User: What surface does this minibinder cover on its target, a Bacteroidales protein containing a type I restriction enzyme HsdR N-terminal domain?

Target: MKHGEHGKHGKHGKHGEHGEHGEHGEHQEHREHQEHGEHREALIWDPLRKKQVALTPEERVRQWFIGVLQQRMKVPAHMMMSEVSMNFGRKLFRADILVYGRDTAPLMVVECKRPEVDMSREVLDQVLRYNLALEVKYLAITNGTKTFGFVRSGDTFVQLNEFPDWETMQKSEP

Starting binder: MSEVEKIKKRVKPKFMRAAREMKRENPGESVEEKQVKQNKLFRRYVRENPEELEKLGDELLEFRNKVMDGVNKILEQ

The two are predicted to dock like this:
């Protein structure tokens, strides 16, 4: 049995539709594997999916940011989902974390990247354009080391200095 | 059957029926337009039935997504 629990460290992680390629993912931390020629993935508990999931570098970032949402932004756990798909028209959109309001309106999309992904303007712009169609009010993009927040203003996103809490997010329409 | 399961079995068919009616009554609207209307219908239902849906508790979002998945399948047909 593998005990894959890793403490929250807040600075590592990744996710994205950023064209990551064939490198072995950066291993931030994983439990030692004792296998003869076979690979076993370390696991981590995901409180949103309520199951053990593979502890990839991106998953470390996702789990860290779930903690940020709960502790700093006061989002109830049951108003968040991880690794969620949404249909709009005939197109399927995906979010690493989706935050909902009290009436189940989507409020914020979070995109998680592995820590080695450079958070360049080009990477940020790609994520922003992808999420414009979803009509959510807030967007967070993080690789665990750098985190950027945005609020929708018309047909664009404007960068935030800090995230509002869950109650404040609900006072504005997407 | 639990109270939560009774709520789910009563509520989901209402939205499935509403989706079928919307499809029949609005053949010229896009799937996207109908999805927006259905999402608003569900949000209104939640706002108007807080005590009933509070009983769902932690299951609310999962239930919402299951309802919307069924609705979207109907609308895409």

Expert: It covers several strands and adjoining loops. Binder helix 2 lies against target F88, G89, D103 and A105, while helix 4 meets target M79, M81, Y100 and T104. Every verdict on binding here, like every structure, is computed rather than measured. Residues are the binder's unless marked as the target's.

User: What does V36K/R43E/E62D/A-for-E at position 76, or E76A, do?

Expert: This variant is far more likely to bind, by the model, and becomes the running best, on which later changes build. V36 only grazes target F88, whereas K36 rests against it and forms a salt bridge with target E135. That may outweigh R43E, which turns a salt bridge with target D103 into a meeting of like charges. Position 62 has no lasting contact, and 76 keeps its backbone hydrogen bond to target R90.

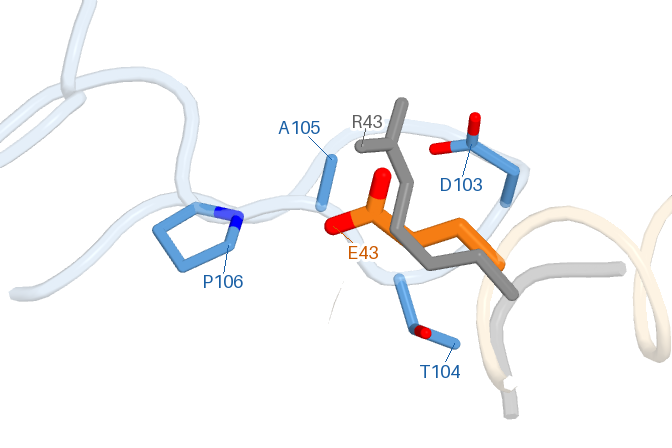
R43E beside target D103 and A105, with the old side chain gray, the new orange and target residues blue. The close-ups each come from a single predicted structure, whose polar contacts are dashed; the text follows the consensus of the predictions, so the two can differ.

User: And K40V/R47K?

Expert: Binding is less likely, by the model. Neither residue at 40 holds the target, and K47 keeps arginine's salt bridge to target D103, so these contacts explain little. Elsewhere, E32 leaves target G89 and nears negatively charged target E135, possibly a cost.

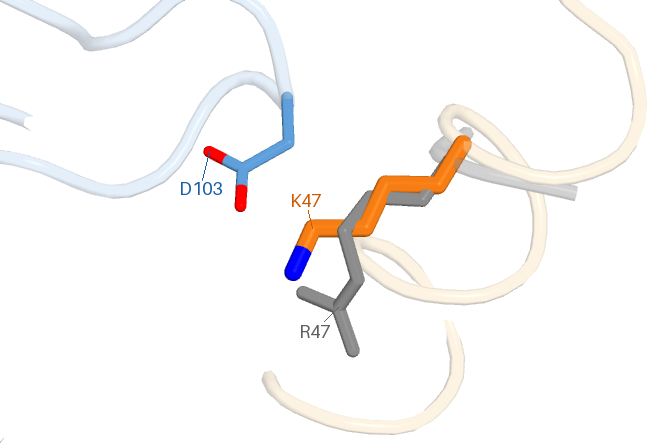
R47K beside target D103.

User: What about R47K/L61M?

Expert: The model rates it far less likely to bind and cannot place it reliably. L61 nestles among target M79, M80, M81, Y100 and T104. Flexible methionine may fit this largely hydrophobic patch less well, though its effect isn't isolated.

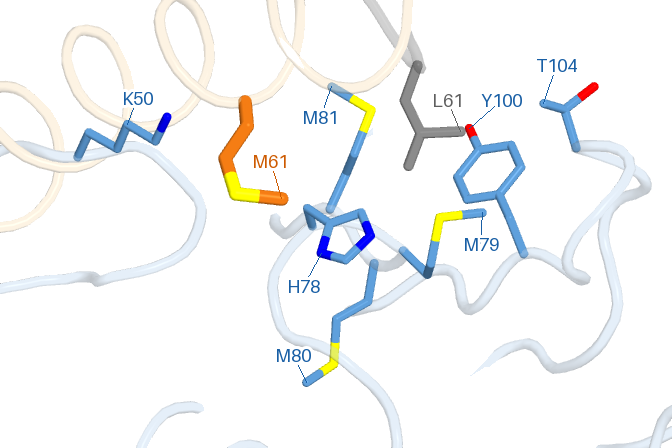
L61M overlaid on the earlier pose, near target M79, M81 and Y100.

User: How does Q35E/N72R fare?

Expert: It is predicted to be less likely to bind. Q35 hydrogen-bonds to the backbone of target N87 and G89, and N72 to that of target G89. Both replacements lose steady contact, and the binder shifts. Glutamate cannot donate hydrogen bonds as an amide does, which may contribute.

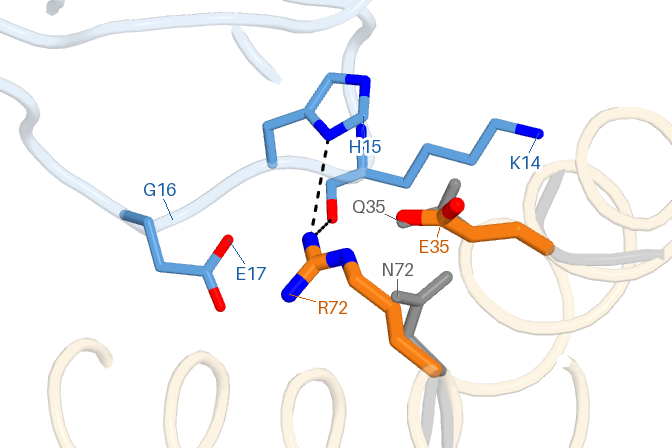
Q35E/N72R, with the old binder overlaid on the new pose, near target K14 through E17.

User: What happens with V31I/E43D/V46T/L61I?

Expert: Binding becomes far less likely, by the model, with no dependable placement. Threonine adds polarity where V46 touches target D103, and isoleucine moves the branch point at 61. Either could disturb the fit, as could the accompanying changes.

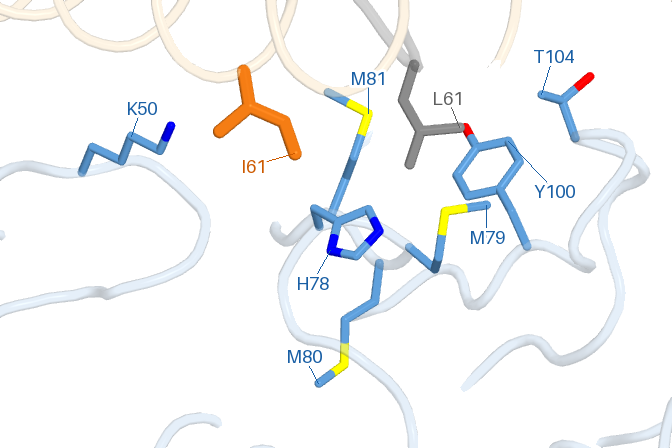
L61I overlaid on the earlier pose, near target M79, M81 and Y100.

User: And V31A/K36Q?

Expert: By the model, this variant is far less likely to bind. Smaller A31 loses valine's contact with target G89. Q36 still lies against target F88 but lacks the charge to form a salt bridge with target E135. Both losses may matter.

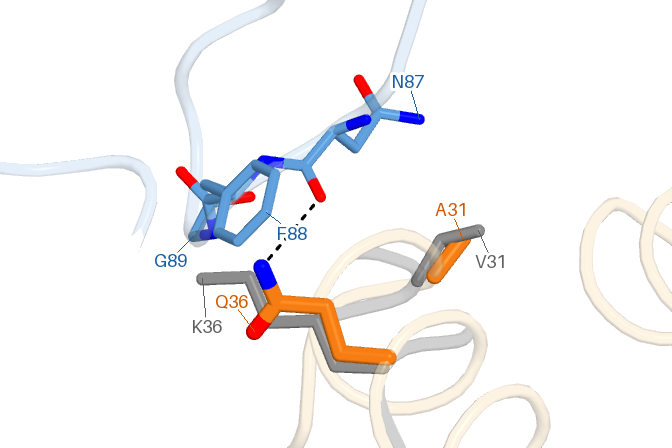
V31A/K36Q, with the old binder overlaid on the new pose, near target N87, F88 and G89.

User: What of E43M/L60E/L61V/R64Q?

Expert: It comes out far less likely to bind, and its modelled position is uncertain. In the running best, both leucines touch target T104, while R64 hydrogen-bonds to that residue's backbone and lies along target Y100 and P106. Adding charge at 60 and shortening 61 and 64 plausibly unsettles this cluster.

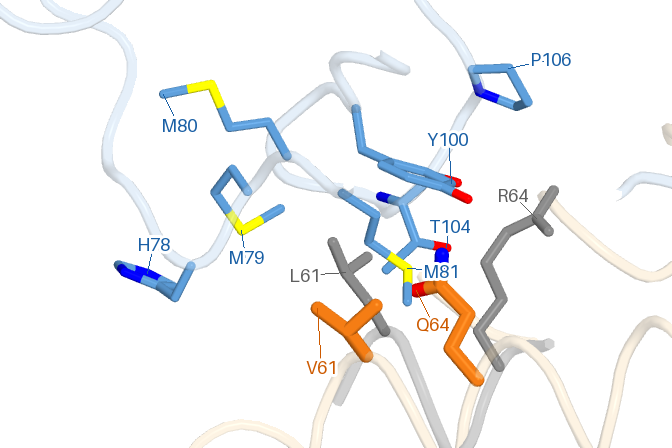
L61V/R64Q overlaid on the earlier pose, near target M81, Y100 and T104.

User: How about R64Y/A76D?

Expert: The model finds binding far less likely and settles on no clear arrangement. A rigid tyrosine may fail to reproduce arginine's reach to the target T104 backbone. A76 meets target R90 through its backbone, so that contact says little about aspartate's effect.

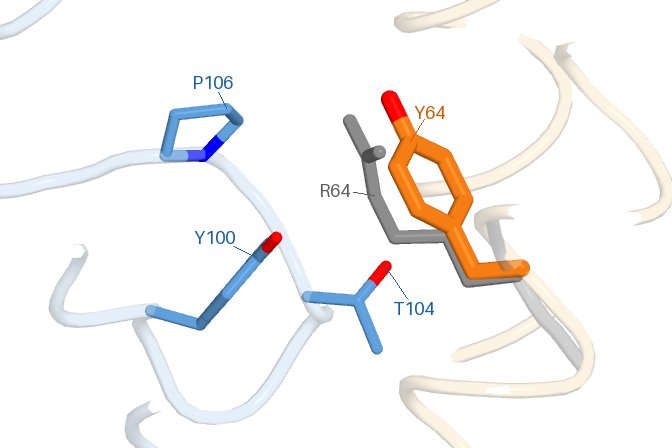
R64Y overlaid on the earlier pose, near target Y100, T104 and P106.

User: And E43Y/R64N/N65Q/A76L?

Expert: This variant is also far less likely to bind, by the model, and lacks a trustworthy structure. Asparagine may be too short to replace R64, and lengthening N65 could upset its hydrogen bond to target Y100. The four effects cannot be separated.

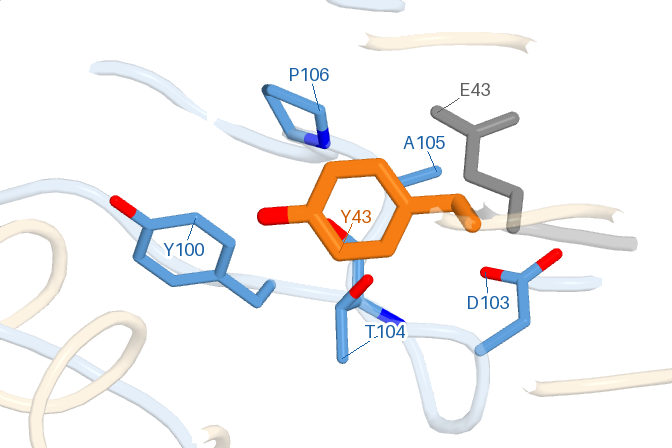
E43Y overlaid on the earlier pose, near target Y100, D103 and A105.

User: What does E43Y/L60H give?

Expert: A design far less likely to bind, which the model cannot position with confidence. Tyrosine removes the like charge beside target D103 but may crowd that loop, while histidine puts a polar ring where L60 meets target T104.

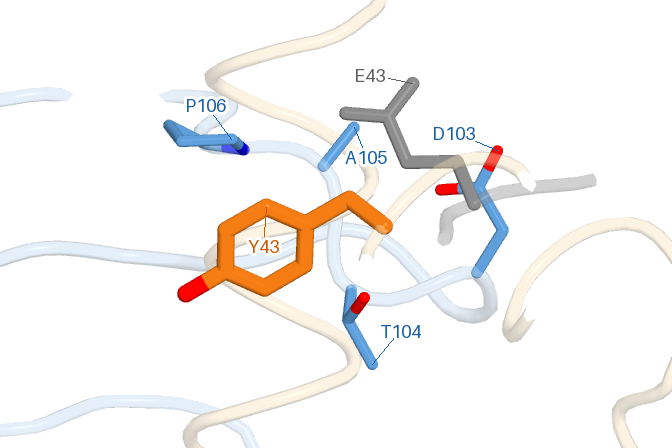
E43Y overlaid on the earlier pose, beside target D103 through P106.

User: What about E43N/N65H?

Expert: Binding is more likely, by the model, making this the running best. N43 stays against target D103 and A105 without the negative charge. H65 preserves the hydrogen bond to target Y100 and adds contact with target M81. Relief of repulsion without added bulk, extra packing, or both could explain the gain.

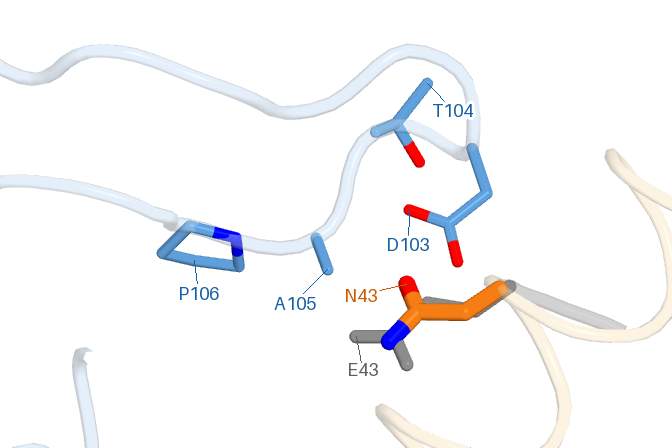
E43N beside target D103 and A105.

User: And F42W/N43D/D58Q/A76W?

Expert: The prediction is that it is far less likely to bind, with no reliable placement. D43 restores negative charge beside target D103, and Q58 gives up the charge that pairs D58 with target K50. Both are plausible costs; the bulky tryptophans replace residues making only glancing contact.

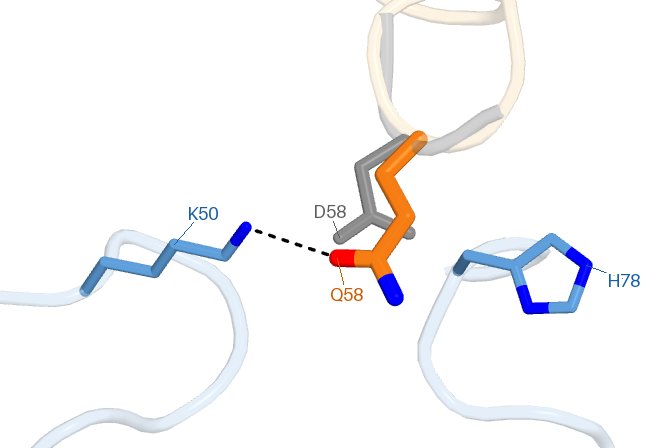
D58Q near target K50 and H78.

User: How does F42W/D62N do?

Expert: It is less likely to bind, by the model. W42 gains a hydrogen bond to target T104, which phenylalanine only brushes, and N62 just reaches target M81. These added contacts don't explain the decline.

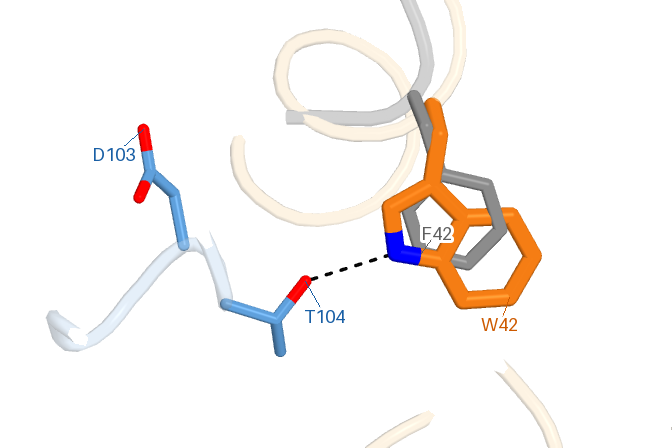
F42W beside target D103 and T104.

User: What happens with E32M/K36E/L61N/D62G?

Expert: The model judges binding far less likely and leaves the arrangement unresolved. E36 reverses the charge facing target E135, N61 brings a polar group to the hydrophobic patch, and glycine can destabilize a helix. Any of these might contribute.

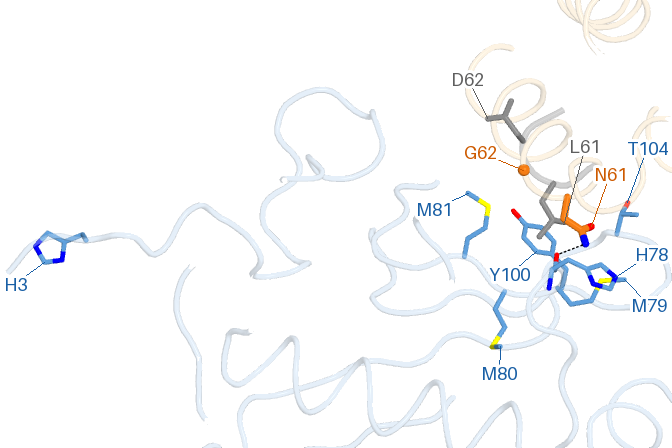
L61N/D62G near target M79, M81 and Y100.

User: And D58A/R64K?

Expert: This pair makes binding far less likely, by the model. K64 keeps arginine's hydrogen bonds to target T104, while A58 touches target H78 but loses the salt bridge to target K50. Elsewhere, V46 leaves target T104 and L61 leaves target M80. These losses apparently outweigh new polar contacts from K40 and N43.

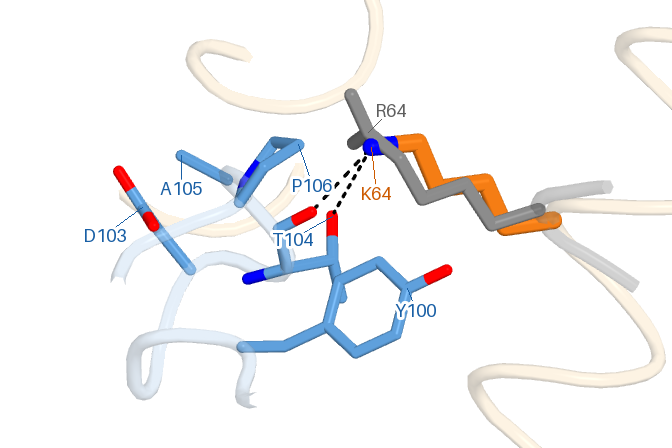
R64K beside target Y100 and T104.

User: What of V31L/N39Q?

Expert: The variant is more likely to bind, by the model, and becomes the running best. Longer L31 reaches target R90 as well as G89, while Q39 grazes target N87, where asparagine had no lasting contact. Elsewhere, Q35 settles against target G89, K40 forms a salt bridge with target E135, and N43 hydrogen-bonds to target T104. The benefit may therefore be spread along helix 2.

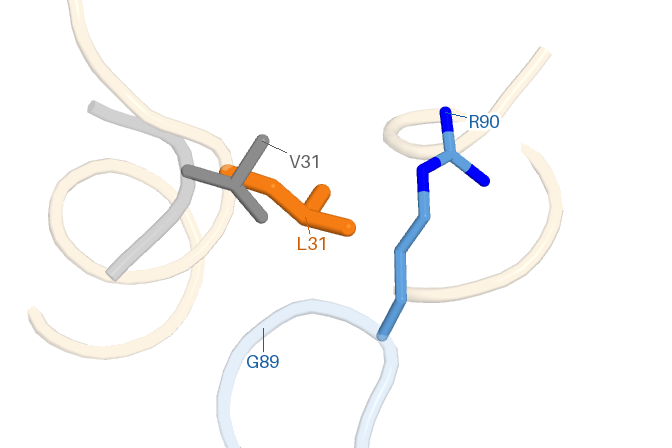
V31L beside target G89 and R90.

User: And R47Q/L61A?

Expert: By the model, it is far less likely to bind. Q47 loses the salt bridge to target D103, and small A61 retains only target Y100 from leucine's patch. The contacts just gained by Q35, K40 and N43 also disappear, and new ones elsewhere seem not to compensate.

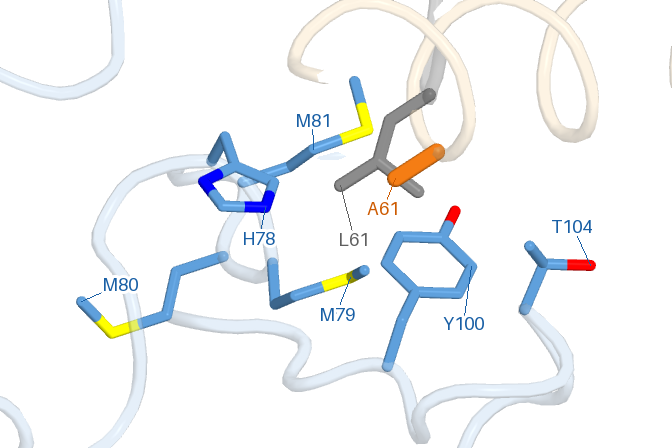
L61A near target M79, M81 and Y100.

User: Which design is best overall?

Expert: The one carrying V31L/V36K/N39Q/R43N/E62D/N65H/E76A. It is far more likely to bind than the start, by the model, and its interface is confidently predicted.

Final binder: MSEVEKIKKRVKPKFMRAAREMKRENPGESLEEKQKKQQKLFNRYVRENPEELEKLGDELLDFRHKVMDGVNKILAQ

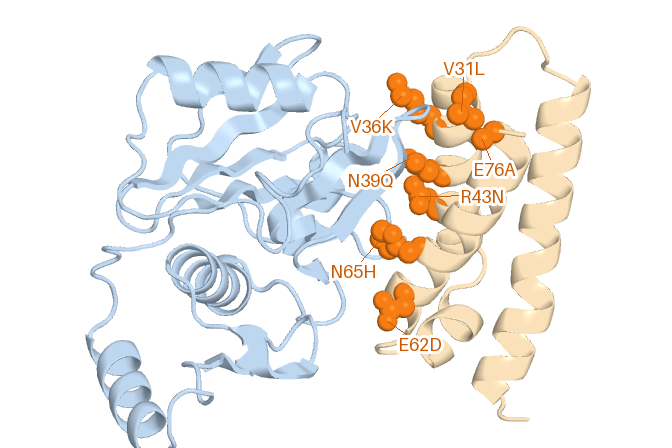
The final complex, with the target pale blue, the binder pale orange and side chains differing from the start as orange spheres.

User: What does this target want from a binder?

Expert: Since the changes come in groups, individual preferences are inferences. On helix 4, the predictions favor leucine at 61 against the target's methionines and Y100, supported by L60 and R64 at target T104 and by H65 at target M81 and Y100.

They also favor complementary charges: lysines at 36 and 40 for target E135, arginine at 47 for target D103, and aspartate at 58 for target K50. Neutral amides suit 35 and 72 near target N87, and 43 near target T104. Nonpolar L31 and V46 rest against the target's loops.

The predictions argue against replacing L61 or R64, even with similar residues, making 60 polar, removing those salt bridges, or putting an acidic or bulky side chain at 43.